# Designing a minibinder against a DinB family protein

The target is a DinB family protein from a Thorarchaeota archaeon.

Target sequence: MVTIASVLLDGFTHEAKQVRVVIEATQGVDPKFQAKQGMRTLVQLSNHLAQSPQMDLAVLLGEIAKPEQAQAMEKKLNRDSLPDILKVFDQGVDSVSKYVKKLTDKEILDPKVKPFYEQGPPKRWVDYLQELTTHMAMHKMQLWMYLKLAGKQVDMMTYYGVKH

Starting binder sequence: SNQEAQILKDIILAAYDVIAMDAAVLPEEKLEKMREIREIIENGDYSTKEGVKKIRREVLKIARKYLPDDITFEFELMFA

Modelled complex:
Amino acid sequence: MVTIASVLLDGFTHEAKQVRVVIEATQGVDPKFQAKQGMRTLVQLSNHLAQSPQMDLAVLLGEIAKPEQAQAMEKKLNRDSLPDILKVFDQGVDSVSKYVKKLTDKEILDPKVKPFYEQGPPKRWVDYLQELTTHMAMHKMQLWMYLKLAGKQVDMMTYYGVKH
Amino acid sequence: SNQEAQILKDIILAAYDVIAMDAAVLPEEKLEKMREIREIIENGDYSTKEGVKKIRREVLKIARKYLPDDITFEFELMFA
């Protein structure tokens, strides 16, 4: 049966597979590379992207209710190695998938979701789940550009999740 | 037209929401600046080119002065 949750989850998992390939492509690249002074380093961006599924979920669920809690979770999830960064990413994707699979159309359309940074009234899971995928895609593009600027041979096949 | 202005506003608000997700880890003082930007986006005039230019100018002024470069870059892309 096709549900709203299943359609959004298909998009999310499709993007996540592509994101994973771009994170993998950071292998062998200078972890301190910055596109510009003051921006994240390559390893910081990789960690931020890898953490985003479970961080976004925790904020949307109200488990993180203020920035200090987000900062603490970010530090807890930071990793030094690519395999460990990928584990964090996989765990986050799995967590989002497990939660979203259980949402009925009625639940996904019910405006009960209000992350701590939201100024307006509560929104629906359908409103925020699209944004989770977009958030990953934004950082995927940043990371792919970092790799190109750092001299890694990546192309549009890498961007769309095809390994060389 | 009023329909075109509303569509543009909705697009900008959607882009803001994604940036706000990215900014959630920032200290409270920076989140206050994000809220100031949200007010500018919400209350701006999208019906004229001059109105949209004013929104861009005011948002980027706050972002460039107070927000980390990564976040400021995202706002710059929003208005590119």

All structures and binding effects here are computed rather than measured.

## The binder's first two helices and their connecting loop

Does E28D leave the binder better or worse off than the parent sequence, meaning the best design so far? Worse, by prediction. Binder E28, in helix 2, only grazes target P67, and the variant cannot be placed reliably. So faint a contact does not explain the loss.

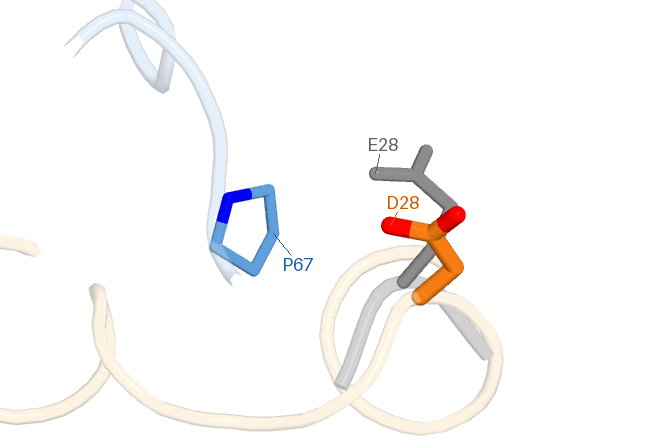
E28D near target P67, with the old side chain gray, the new one orange and target residues blue. Dashes in these pictures mark polar contacts in a single prediction; the text goes by what most predictions agree on, which may be fewer bonds.

Is there any binding benefit from D22Q? None; it is a predicted liability. Binder D22, in helix 1, forms a salt bridge with target R40, hydrogen-bonds to H48 and H139, and rests against H135 and M138. The variant's placement is uncertain, but this polar pocket probably depends on aspartate's particular length and charge.

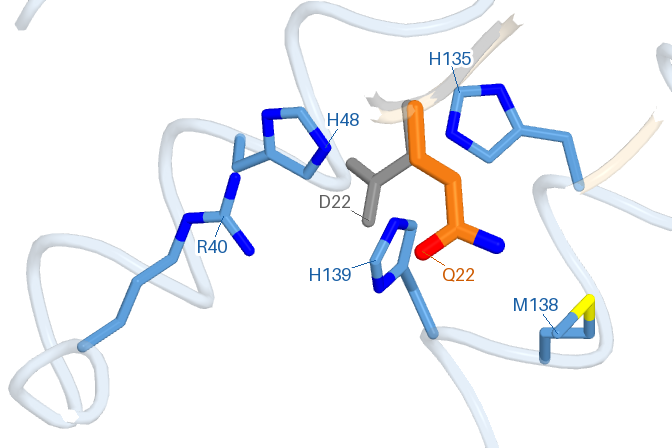
D22Q with target R40, H48, H135, M138 and H139.

True or false: D22A binds less tightly than the parent sequence? True, as modelled. No dependable binding mode emerges, and alanine's methyl group cannot supply aspartate's charge or hydrogen bonds.

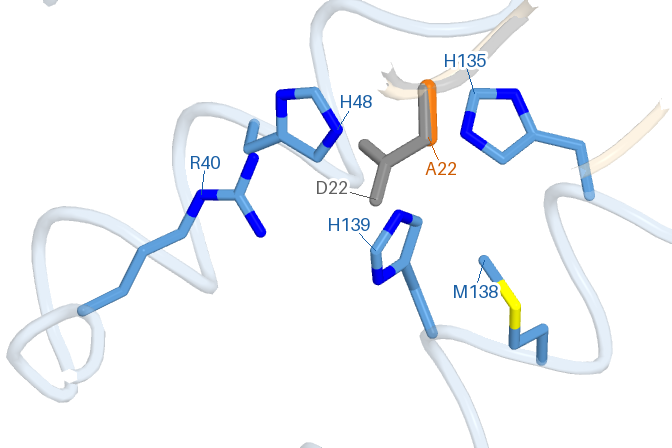
D22A, overlaid on the earlier design's pose, with target R40, H48, H135, M138 and H139.

Would you expect M21L, D22E and D70E together to tighten or loosen binding? They loosen it in the prediction, leaving the arrangement unclear. Binder M21 lies against target E131, L132 and H135, while binder D70, in helix 4, pairs with target R40. Both acids keep their charge but lengthen, which may upset their geometry, though no single substitution can be blamed.

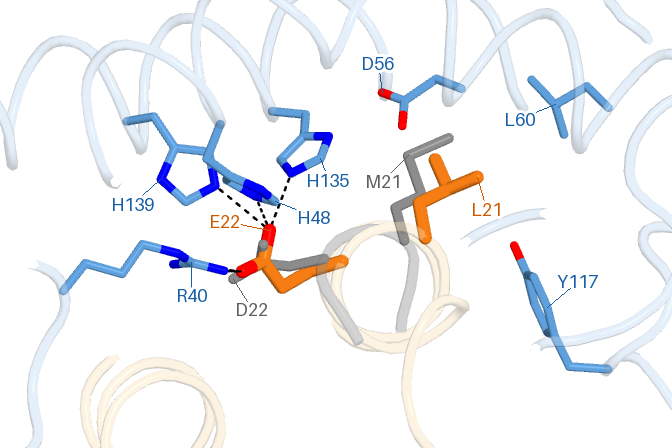
D22E and M21L with target R40, H48, D56, L60, Y117, H135 and H139.

Does R38E leave the binder holding the target more firmly or less firmly? Less firmly in the computed result, with no reliable placement. Binder R38, in helix 2, leans on target Q119. A negative charge may be unwelcome on this target loop, which also carries E118, but that is an inference.

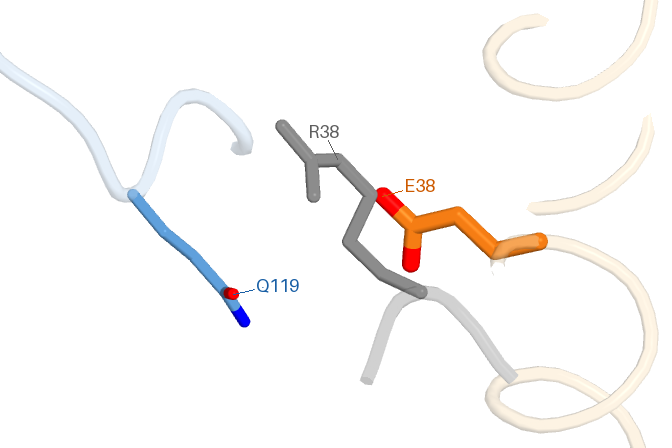
R38E beside target Q119.

Do D22N, A24K and V25R bring any benefit? No, they are a predicted liability, and the complex is poorly defined. Binder A24 touches target F116 and Y117, and binder V25, in the loop, touches target A70. Long, charged side chains may fit badly here, but the loss of D22 could also account for the result.

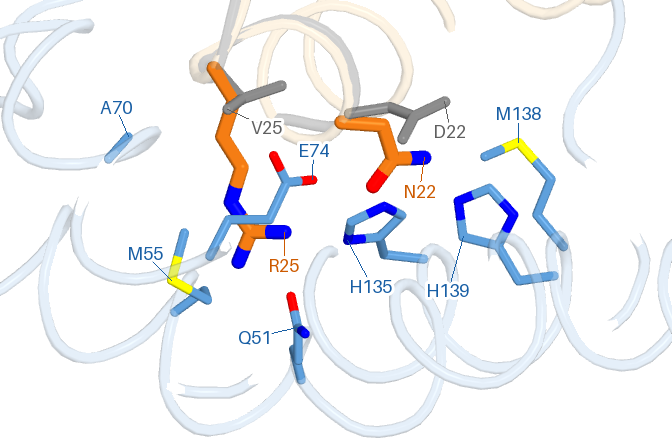
V25R and D22N, overlaid on the earlier design's pose, with target Q51, M55, A70, E74, H135, M138 and H139.

True or false: A20K with R35E weakens binding? True, by prediction. Binder A20 sits against target Y117, and binder R35 against target Q119. Crowding or charge reversal might be responsible, but the variant's position is too uncertain to tell. The starting binder remains the parent sequence.

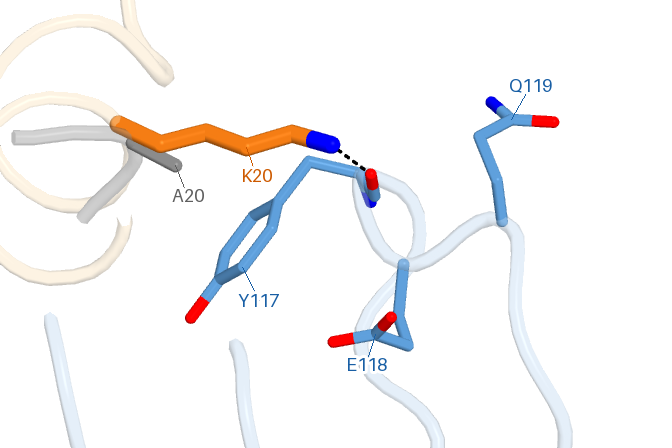
A20K with target Y117, E118 and Q119.

Would you expect V25I to bind more tightly or more loosely? More tightly, as modelled, so it is carried forward. Isoleucine keeps valine's contact with target A70 and backbone hydrogen bond to Q71, and also reaches target E74, which may explain the gain. Meanwhile, binder D22 loses its salt bridge with target R40 and gains a hydrogen bond to H135.

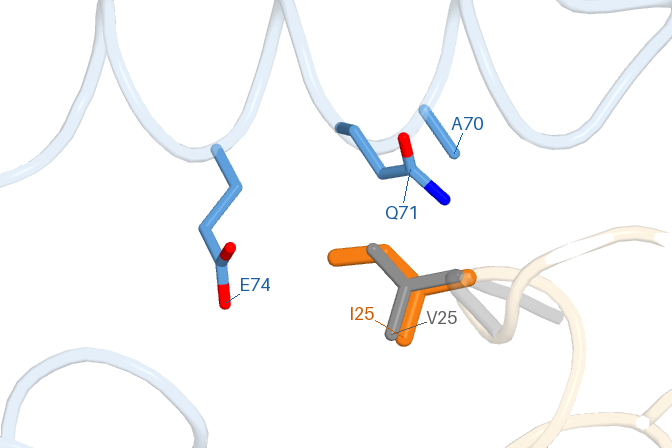
V25I with target A70, Q71 and E74.

## Helix 1 and the loop, from target K123 to Q71

Is the binder better or worse off with D17Y and R35Q? Far worse, by prediction, with no trustworthy arrangement. Binder D17 forms a salt bridge with target K123 but lies near the like charges of E118 and E131. Tyrosine may be too bulky here, although the change to binder R35, beside target Q119, may contribute.

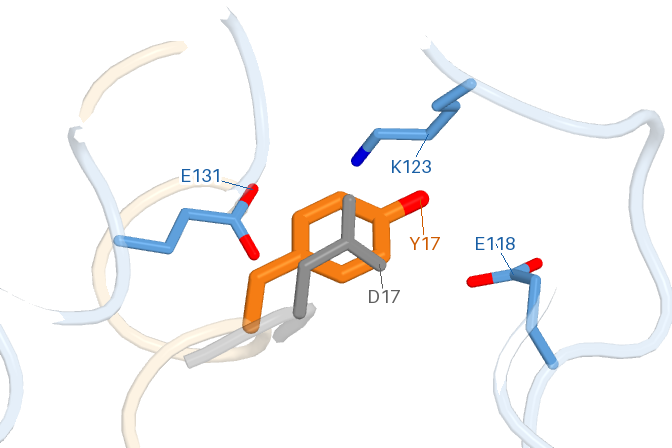
D17Y with target E118, K123 and E131.

Is there any benefit from D17S? Yes, a predicted benefit, and it joins the parent sequence. Serine gives up the salt bridge but hydrogen-bonds to target K123 and E131. A small, neutral hydroxyl can serve either charge, and probably relieves the repulsion that aspartate faces.

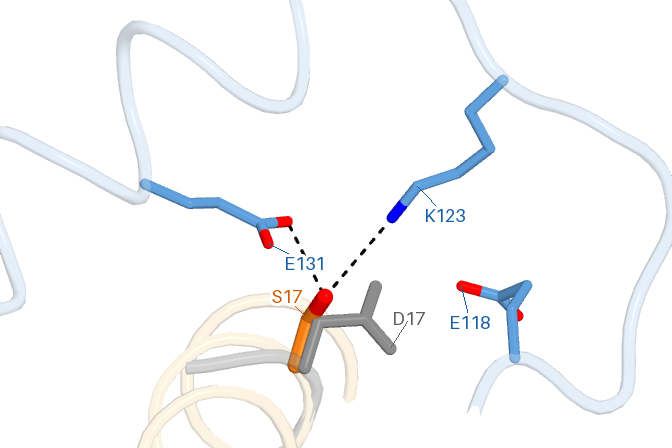
D17S with target E118, K123 and E131.

True or false: M21K, D22Q and L26F together weaken binding? True, and the predicted loss is large. In the parent sequence, binder M21 touches target D56, E131 and H135, while binder L26 brushes target P67 and Q71. The variant has no settled placement. D22Q is unfavorable alone in an earlier design, so the share of the other substitutions is unknown.

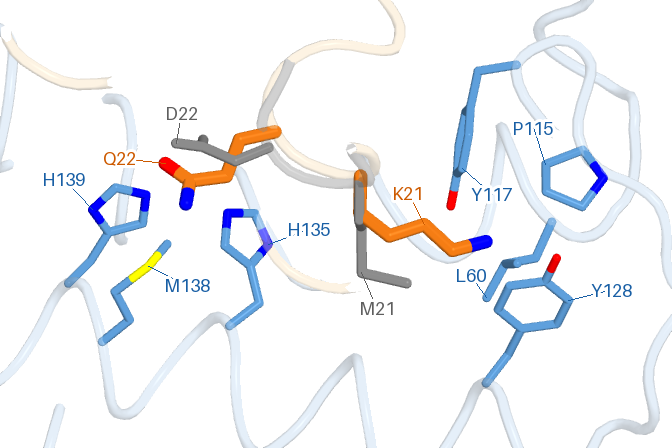
M21K and D22Q, overlaid on the earlier design's pose, with target L60, P115, Y117, Y128, H135, M138 and H139.

Would you expect A24M with I25S to tighten or loosen binding? They tighten it in the prediction, and both are kept. Where alanine meets only target F116 and Y117, methionine also reaches M55, V59, I64 and A70, apparently filling a hydrophobic pocket. Serine retains the backbone bond to target Q71 and turns the contact with target E74 into a hydrogen bond. Binder M21 also shifts from target E131 and H135 toward L60 and Y128. Neither substitution can claim the gain alone.

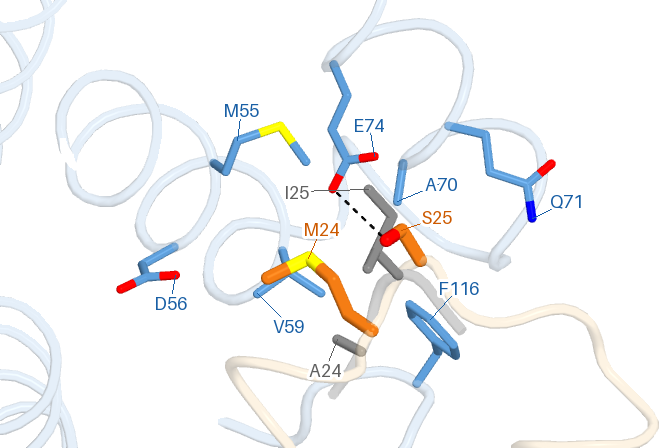
A24M and I25S with target M55, D56, V59, A70, Q71, E74 and F116.

## Helix 4 and the rim of the interface

With E74Y, does the binder grip the target more or less firmly than the parent sequence does? Neither; predicted binding is about equal, so the parent sequence stands. Glutamate touches only target M138, whereas tyrosine also lies against H139 and Q142 and hydrogen-bonds to R40 and Q142. Binder D22 regains its salt bridge with target R40, and binder D70 bonds to target Q142. These added contacts bring no clear gain.

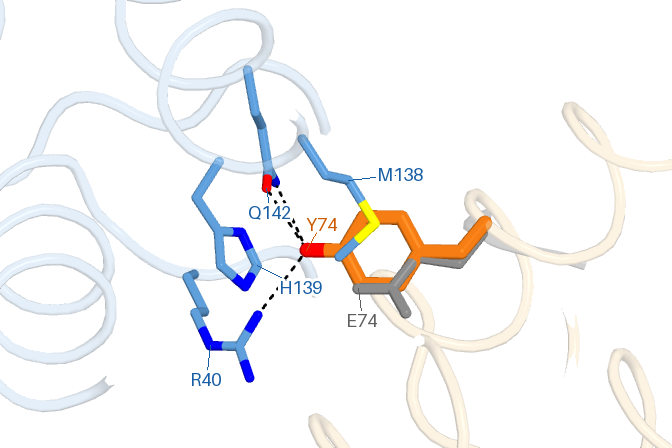
Binder E74Y with target R40, M138, H139 and Q142.

Is there any benefit from I19L, E39K and E74Y together? Yes, a predicted benefit, and all are carried forward. Tyrosine again covers target M138, H139 and Q142, now hydrogen-bonding to Q142 and the M138 backbone. Binder L19 just reaches target M138, binder K39 loses glutamate's faint contact with target Q119, and binder M24 leaves target Y117. Since E74Y alone changes little, I19L or E39K probably matters, perhaps together with it, but the contacts do not show how.

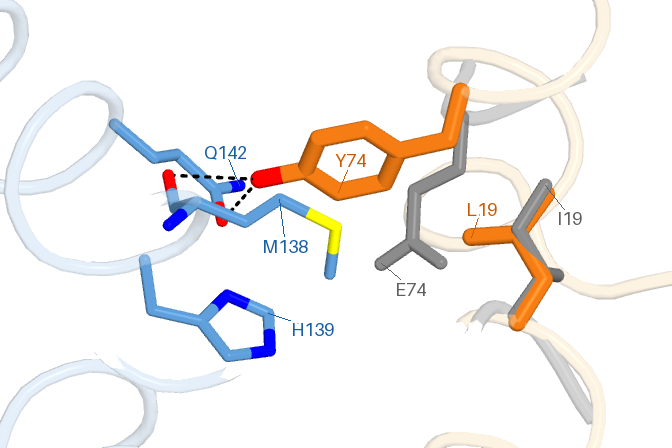
Binder E74Y and I19L with target M138, H139 and Q142.

True or false: M24Q, E28M and Y74I together weaken binding? True, and by a large predicted margin. Binder Q24 hydrogen-bonds to target D56 and touches V59, F116 and Y117, but loses methionine's contacts with M55 and A70. Binder I74 keeps only target M138 and lacks tyrosine's hydrogen bonds, while binder M28 settles against target P67. A polar group in the hydrophobic pocket and the lost ring are plausible causes that this design cannot separate.

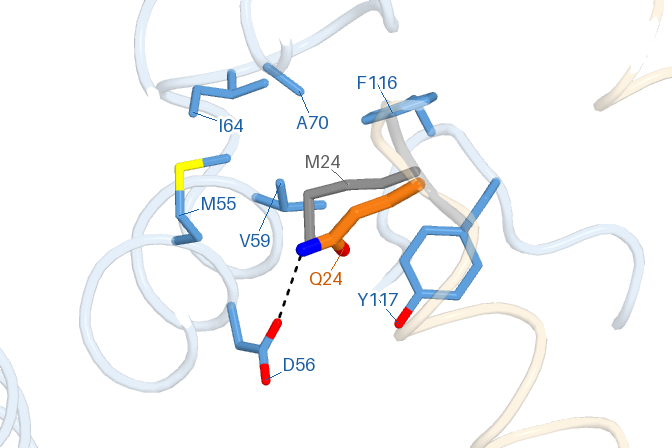
M24Q with target M55, D56, V59, I64, A70, F116 and Y117.

## What the target wants from a binder

The best design carries D17S, I19L, A24M, V25S, E39K and E74Y. It is predicted to bind far better than the starting binder, with a confidently modelled interface.

Final binder sequence: SNQEAQILKDIILAAYSVLAMDAMSLPEEKLEKMREIRKIIENGDYSTKEGVKKIRREVLKIARKYLPDDITFYFELMFA

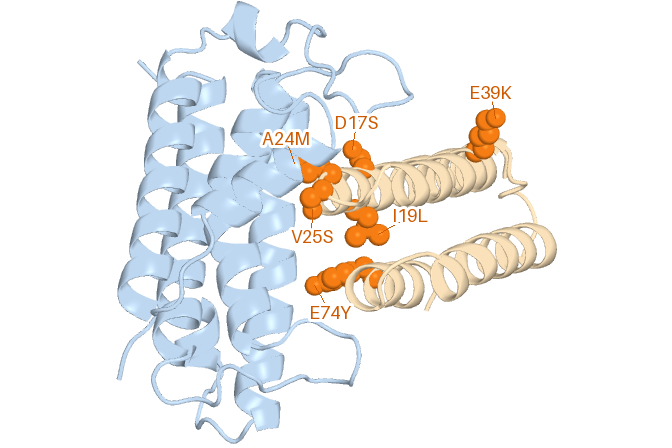
The whole final complex, with the target pale blue, the binder pale orange and side chains that differ from the start as orange spheres.

The predictions favor an interface built around binder helix 1. Binder position 22 calls for aspartate, bonded to target H48, H135 and H139, and position 17 for a small, neutral hydroxyl between target K123 and E131. Hydrophobic side chains surround them: binder V18 against target T134, H135 and M138, binder M21 against target L60, Y128 and L132, and binder M24 against target M55, V59, A70 and F116. Position 25 accepts isoleucine or, alongside M24, serine, each keeping the backbone bond to target Q71.

In helix 4, the favored design keeps D70 paired with target R40 and places tyrosine at 74 against target M138 and Q142, though a predicted gain appears only when L19 and K39 accompany that tyrosine.

The predictions argue against replacing binder D22, reversing the charge of R38 or shortening E28. With less certainty, since these changes come only in combinations, they also discourage replacing R35, adding bulk at 17 or 20, and putting lysine at 21 or a polar side chain at 24.